# Mutating a nanobody against an archaeal ArsR-type protein

The target is an HTH arsR-type domain-containing protein from Archaea.

Target sequence: MRNDMGMSLGKADKIILKLLTMSERALSTYEIAKKLNLSWATANVHCYKLMSLGAISGRNEEVKIGMRRIVWTLTDAEMQKEKEDVSL

Starting nanobody, numbered sequentially along the chain: QVQLQESGGGLVQPGGSLRLSCIASGRPVSEMDTGWFRQVPGKERTFVSGIDASSRNTYYVNSVKGRFTISRDRAKNTVYLQMNSLKPEDTAVYYCAARDLGIGKLYWGQGTQVTVSS

Computed backbone of the complex, before any changes:
Amino acid sequence: MRNDMGMSLGKADKIILKLLTMSERALSTYEIAKKLNLSWATANVHCYKLMSLGAISGRNEEVKIGMRRIVWTLTDAEMQKEKEDVSL
Amino acid sequence: QVQLQESGGGLVQPGGSLRLSCIASGRPVSEMDTGWFRQVPGKERTFVSGIDASSRNTYYVNSVKGRFTISRDRAKNTVYLQMNSLKPEDTAVYYCAARDLGIGKLYWGQGTQVTVSS
């Protein structure tokens, strides 16, 4: 999947987007890393890159008392691009 | 309503090959993002491979790249995963998944067992 935000996406960027497209819920950086067999550091770098490009957004989520992590979802703009691609 | 049915799993020796099929009904595979996930007991379901609806771009996790090939047959409304050079670590239940991006709903098949045993 090529993003038209003026920057070519690498393989890790594209596979993270595809995973999120195929997910029923927001995923933490750790979950993304585990589901794609990436290191946490690699997933983290690419998630922040994708966020800076407007393709995904992050929010803090409390998992247990005193334990929070960022979880990622596709932005509405990215979801709309996917809808437009299949509506023909 | 989309329904997905996997087949093609089984027992194979290391180095062997299997072809998984996922027959979709209710919506053309060309109008959905589709892919394969796998799950080992006690672990989360992990992504294996995917194919975009319109662009036909394909995606593979590093552990299967060069060994697995995703494809689809529009006439049969079927997505395939050709698995070559199978290893014991490929042993898992394989699930077909499809995302209807118009309504945002994600559909799963029932799973098919792949066992690679030395």

All structures and effects on binding here are computed predictions, and none has been measured.

## G35->L, D52->E, Y59->K, L101->G

What happens when the nanobody receives G35->L in CDR1, D52->E and Y59->K in CDR2, and L101->G in CDR3?

Result: The mutant underperforms in silico. Neither it nor the starting design docks convincingly, so contacts offer no explanation. The start remains the reference, meaning the best design so far.

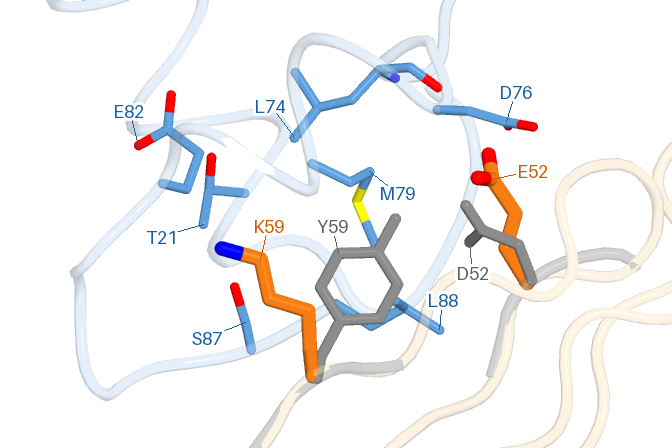
Y59->K and D52->E with target T21, M79 and E82, showing old side chains in gray, new ones in orange and target residues in blue. These views use one predicted model apiece and draw its polar contacts as dashes; only those that persist from model to model count as bonds in the text.

## E31->R, S54->A, Y59->R, G102->R

How does the nanobody fare with added positive charge across its three loops, through E31->R, Y59->R and G102->R, together with S54->A?

Result: The set is predicted to be deleterious and is dropped. The pose remains uncertain, and no individual mutation can be blamed.

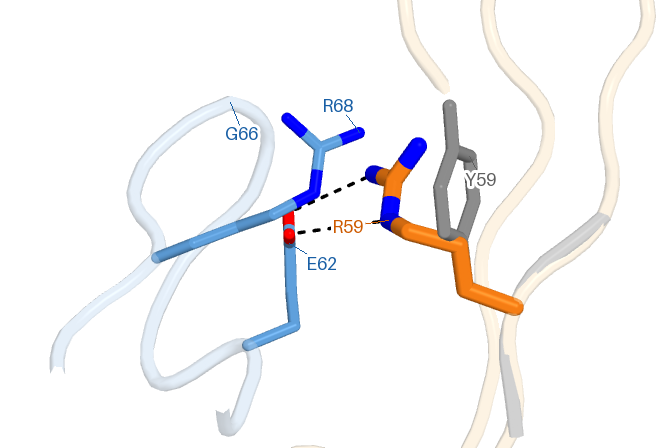
Y59->R with target E62, G66 and R68.

## T34->D

What does a single new carboxylate in CDR1, T34->D, do?

Result: It is favored by the calculation and becomes the reference. A defined pose now appears, although D34 only grazes target K18 and M22. Extra negative charge near that lysine may help, or the loop may settle differently; such light contact leaves the cause open.

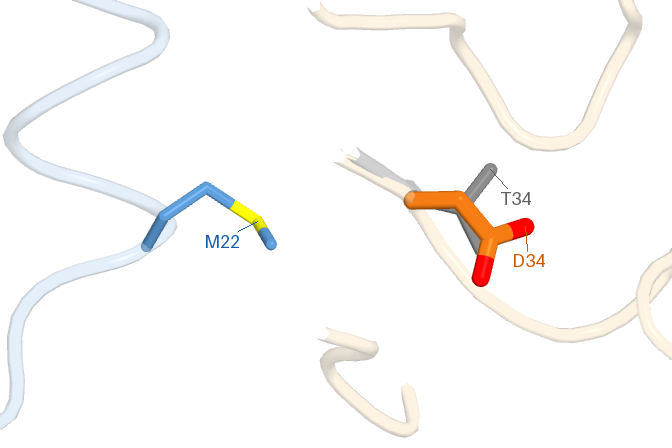
T34->D with target M22.

## D33->E, D34->T, R99->N, G102->R

What if D33->E and the reversal D34->T in CDR1 accompany R99->N and G102->R in CDR3?

Result: The modelled interaction gets much weaker, and the pose dissolves. In the reference, binder D33 forms a salt bridge with target K18, and binder R99 hydrogen-bonds to the backbone of target T21. Glutamate may overshoot and asparagine fall short, but undoing D34 could also account for the loss.

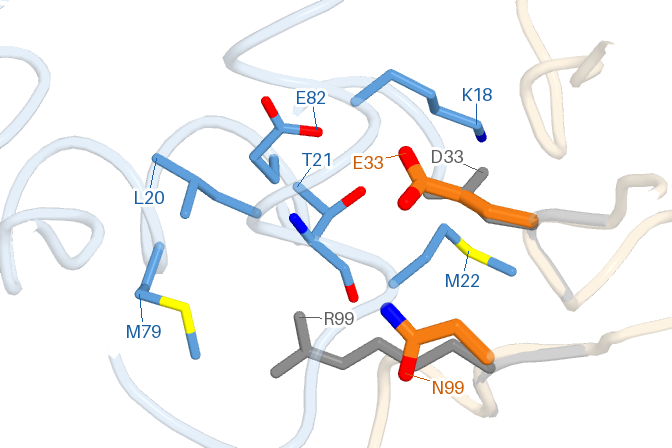
D33->E and R99->N, overlaid on the reference pose, with target K18, T21 and M22.

## M32->L, A53->K, G102->R, I103->T

Where do M32->L in CDR1, A53->K in CDR2, and G102->R and I103->T in CDR3 take the design?

Result: This mutant is expected to be a stronger binder, and all four mutations carry forward. A53 rested against target V86, whereas K53 hydrogen-bonds to the backbone of target K83 and lies against D85. Binder S54 gains a hydrogen bond to D85, while L101 leaves V86.

Positions 32 and 103 make no lasting contact before or after, and 102 only brushes target K83. A lysine plausibly suits this acidic stretch of the target, but the credit cannot be divided.

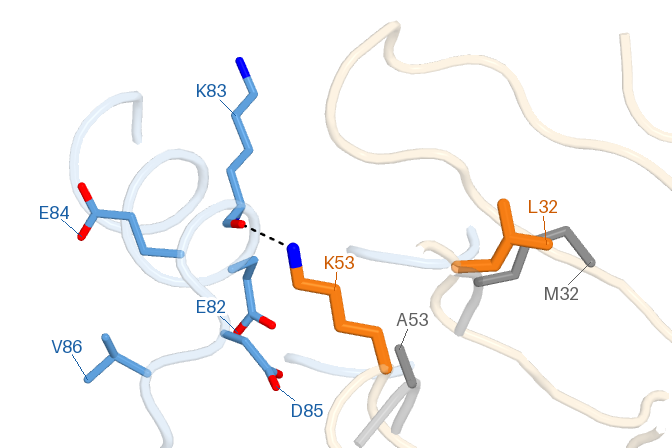
A53->K and M32->L with target K83, D85 and V86.

## K53->R, Y59->Q, L101->K, L106->S

How do K53->R and Y59->Q in CDR2 combine with L101->K and L106->S in CDR3?

Result: They are strongly disfavored by the calculation, leaving no reliable pose. Binder Y59 had covered target K14, I15 and K18; L101 lay against T21, E82 and K83; and L106 against M22 and E24. Making all three more polar probably sacrifices nonpolar packing, and arginine may not reproduce the backbone bond of K53.

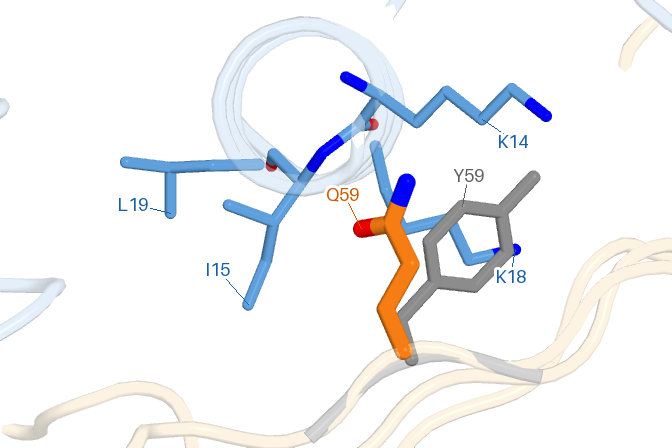
Y59->Q, overlaid on the reference pose, with target K14, I15 and K18.

## R56->F

What follows from an aromatic ring in CDR2, R56->F?

Result: The mutant underperforms in silico. Neither side chain touches the target consistently, but the neighbors shift. Binder K53 gains packing on target V86 and loses its bond to the K83 backbone, while S54 loses a bond to D85. The cost therefore looks indirect.

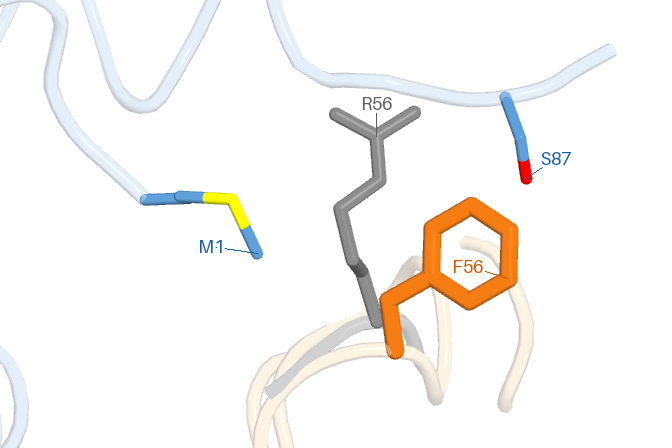
R56->F with target M1 and S87.

## G35->D

How does a further CDR1 aspartate, G35->D, fare?

Result: It is predicted to be highly deleterious, with no dependable pose. G35 sits just within reach of target M22. Aspartate may crowd that spot or bury a charge beside a nonpolar side chain.

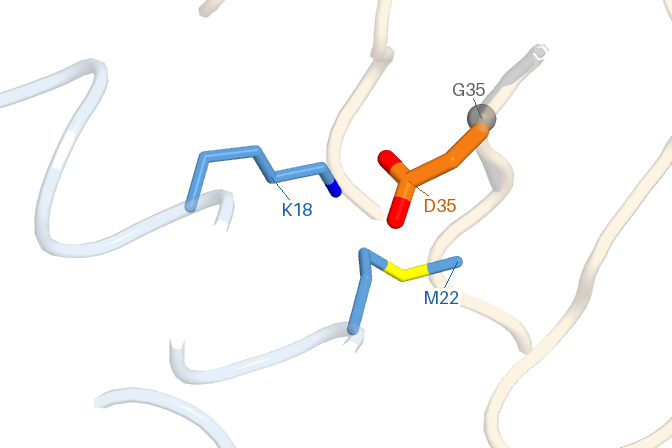
G35->D, overlaid on the reference pose, with target K18 and M22.

## K53->A, R99->Q, L101->P, L106->Q

What comes of K53->A in CDR2 with R99->Q, L101->P and L106->Q in CDR3?

Result: The combination is predicted to be neutral, and the reference stays. The nanobody, however, docks differently. Position 53 loses its contacts, and position 99 trades backbone bonds with target T21 and S23 for packing on Y30 and W40 and a hydrogen bond to W40. Binder P101 skims target Y30 and K34, and Q106 skims W40, R68 and R69. The tie thus says little about how the original site tolerates these residues.

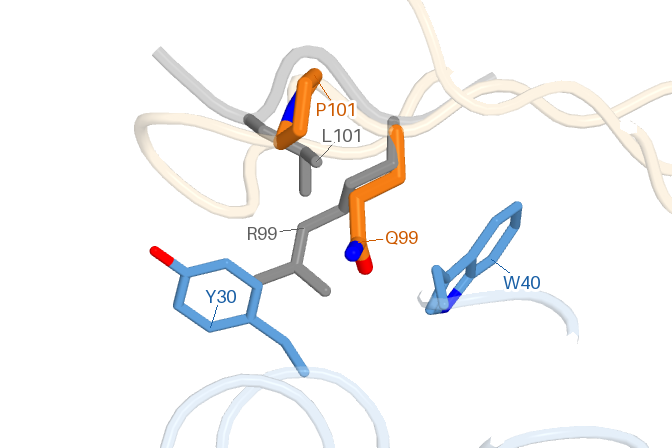
R99->Q and L101->P in the mutant's pose, with target Y30 and W40.

## D52->P

What does proline do in CDR2, as D52->P?

Result: The mutant is expected to be a far weaker binder and has no settled pose. Binder D52 forms a salt bridge with target K18, despite lying near the like charges of E82 and D85. Proline removes that bridge and restricts the backbone, and either could matter.

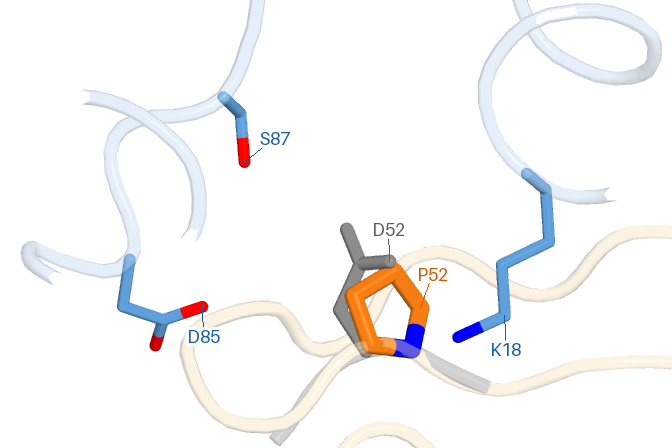
D52->P, overlaid on the reference pose, with target K18 and D85.

## D33->E, D34->T, K53->A, R99->N

How does the reference respond to D33->E, D34->T, K53->A and R99->N, spread over all three loops?

Result: The modelled interaction weakens sharply, and no clear pose survives. The mutations disturb the salt bridge from D33 to target K18 and the bonds from K53 and R99 to the target backbone. Three of them also appeared together in an earlier mutant, so the two losses may share a cause.

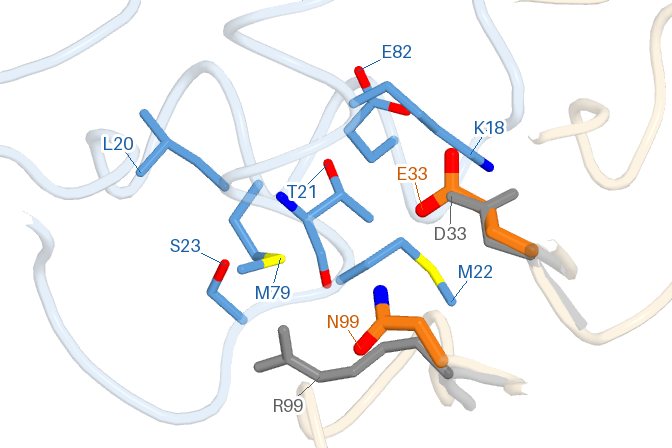
D33->E and R99->N, overlaid on the reference pose, with target K18, T21 and S23.

## R56->M

What about a flexible, uncharged side chain in CDR2, R56->M?

Result: The calculation disfavors it. Position 56 still has no persistent contact, but binder S54 again loses a bond to target D85, and L101 comes away from E82. Both methionine and phenylalanine remove a positive charge, which may help hold CDR2 near D85.

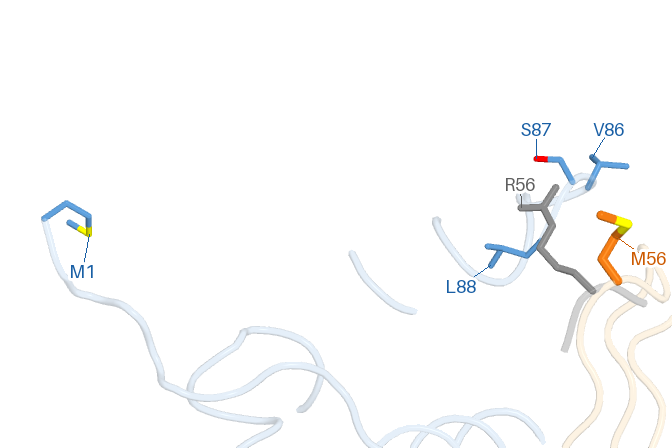
R56->M with target V86, S87 and L88.

## D52->N, S54->N, Y59->W, A98->I

What is the effect of D52->N, S54->N and Y59->W in CDR2, plus A98->I in CDR3?

Result: The mutant underperforms badly in silico, though it keeps a pose. Uncharged N52 loses the salt bridge to target K18, and N54 loses the hydrogen bonds that serine made to D85. W59 covers the same target residues as tyrosine, and I98, like alanine, hardly reaches M22. The lost polar bonds are the likeliest cause.

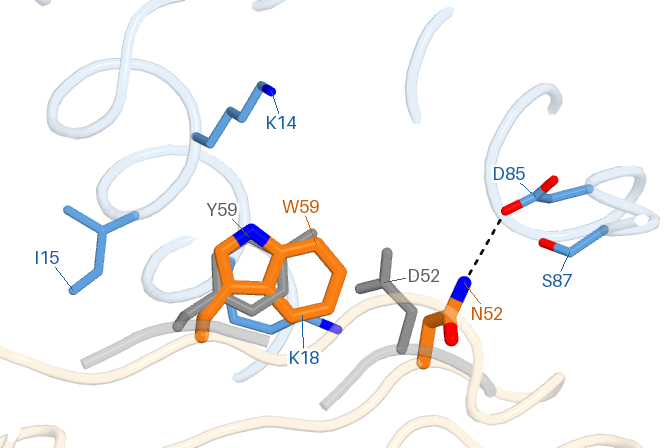
Y59->W and D52->N with target K14, I15, K18 and D85.

## D34->Y, D52->E, S54->N, L101->P

What do D34->Y, D52->E, S54->N and L101->P do together across the three loops?

Result: They are predicted to be severely deleterious, and the docking becomes uncertain. E52 keeps the charge that paired with target K18 but moves it outward. The favored D34, the S54 bonds to target D85 and the L101 packing are all disturbed too, so glutamate cannot be judged alone.

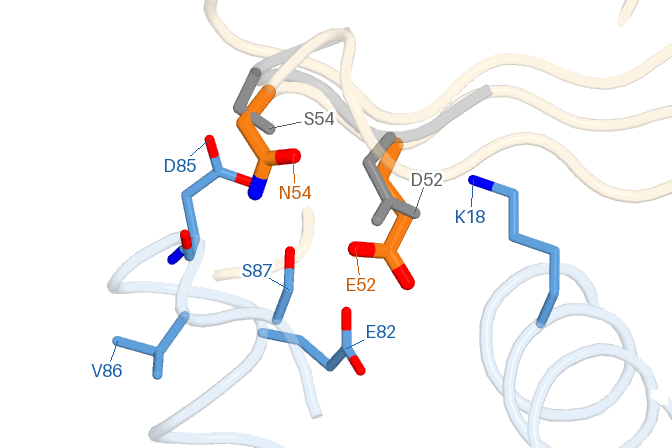
D52->E and S54->N, overlaid on the reference pose, with target K18, E82 and D85.

## S54->R

How does a long, positive side chain in CDR2, S54->R, compare?

Result: The modelled interaction gets weaker. R54 lies against target D85 and L88 but forms no salt bridge, and serine's hydrogen bonds to D85 disappear. Binder K53 also loses its bond to target K83, while L106 gains contact with S23. A small, well-placed hydroxyl seems more useful here than an opposite charge.

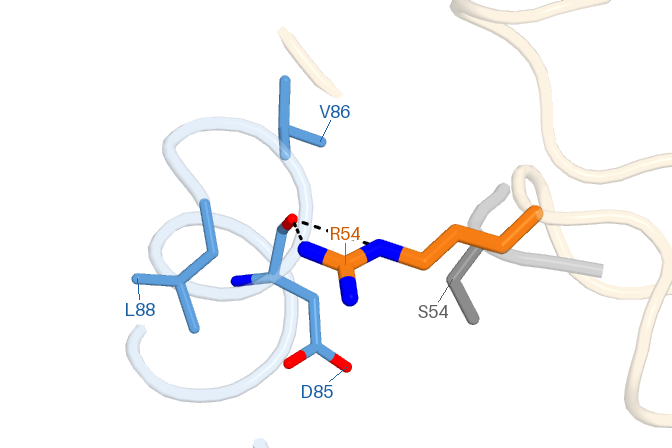
S54->R with target D85, V86 and L88.

## R99->I

What happens with a branched hydrophobic residue in CDR3, R99->I?

Result: The mutant is expected to bind much more weakly, and its pose is unresolved. Isoleucine's side chain cannot donate the hydrogen bonds that arginine makes to the backbone of target T21 and S23. This lone mutation suggests that R99 anchors the pose.

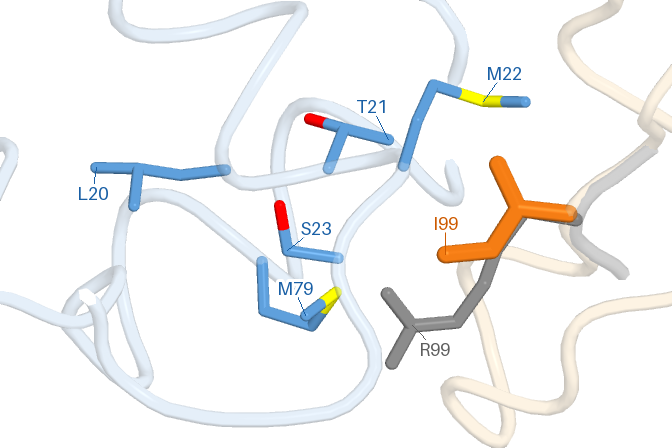
R99->I, overlaid on the reference pose, with target T21, M22 and S23.

## D34->T, L101->Y, R102->Y, L106->V

How does D34->T in CDR1 fare alongside L101->Y, R102->Y and L106->V in CDR3?

Result: The set is heavily disfavored by the calculation and yields no trustworthy pose. Tyrosine may be too bulky where L101 meets target E82 and K83, and valine too short to reach M22 and E24. Reverting D34 is again a competing explanation.

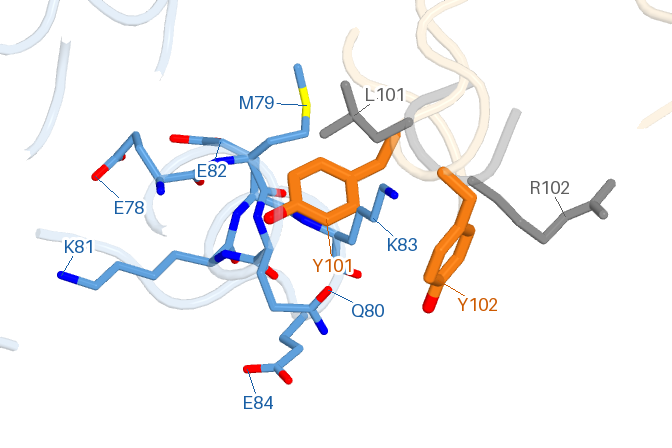
L101->Y and R102->Y, overlaid on the reference pose, with target M79, E82 and K83.

## R102->G

What does restoring the original CDR3 glycine, R102->G, do?

Result: The mutant outperforms the reference in silico by a wide margin and replaces it. Both residues only brush target K83, so contacts do not explain the gain. Glycine may relieve repulsion from that lysine or let the loop bend more easily. R102 was probably a burden within the favored set that introduced it.

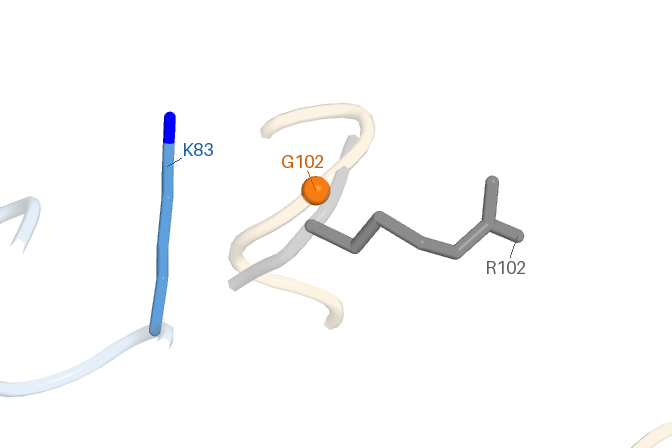
R102->G with target K83.

## G102->D

What does a negative charge at that position, G102->D, bring?

Result: The modelled interaction becomes far weaker, and the pose is lost. Aspartate might have paired with target K83, yet both charges fare much worse than glycine. Small size or backbone freedom is therefore a better explanation than charge alone.

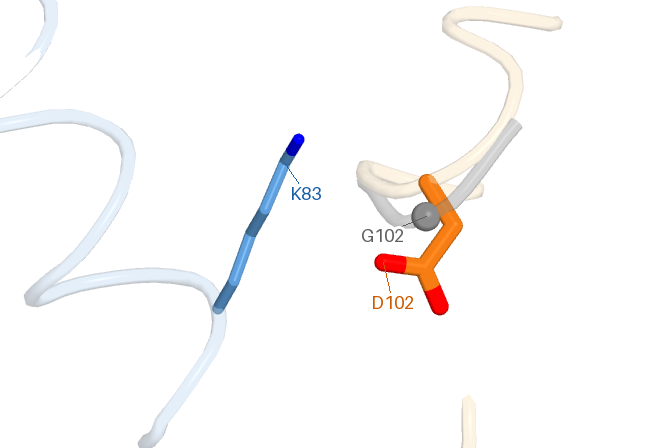
G102->D, overlaid on the reference pose, with target K83.

## What this target wants

The best design is the R102->G mutant, which differs from the start by M32->L, T34->D, A53->K and I103->T. It has a confidently modelled interface and is predicted to bind far more strongly than the start.

Final sequence: QVQLQESGGGLVQPGGSLRLSCIASGRPVSELDDGWFRQVPGKERTFVSGIDKSSRNTYYVNSVKGRFTISRDRAKNTVYLQMNSLKPEDTAVYYCAARDLGTGKLYWGQGTQVTVSS

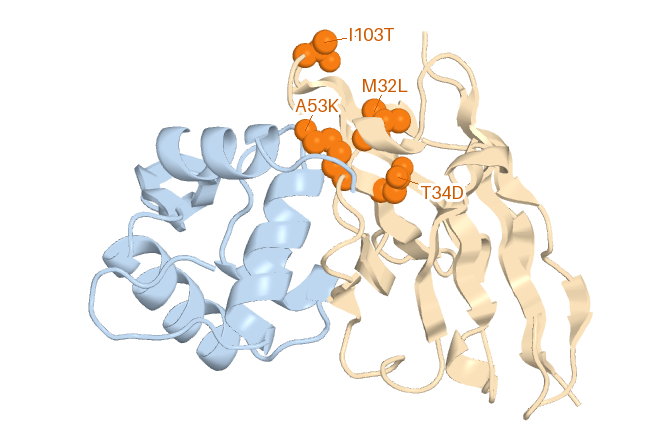
The final complex, with the target pale blue, the binder pale orange and side chains that differ from the start as orange spheres.

The predictions favor short acidic side chains around target K18: binder D33 and D52 form salt bridges to it, with D34 nearby. At target D85, they favor a small hydrogen-bond donor, S54, flanked by positive residues. K53 bonds to the target backbone there, and R56 forms a salt bridge with D85 in the final model. In CDR3, they favor the long donor R99 for the backbone of target T21 and S23.

Nonpolar packing completes the modelled interface. Binder Y59 covers target K14, I15 and K18, L101 meets M79, E82 and K83, and L106 meets M22 and E24, although none was mutated alone. The unmutated framework residues F37, F47 and V61 together cover target I15, L19, M22 and L36.

The calculations favor keeping glycine at binder positions 35 and 102. They argue against aspartate at 35, either charge at 102, proline at 52, arginine at 54, and hydrophobic replacements for R56 or R99.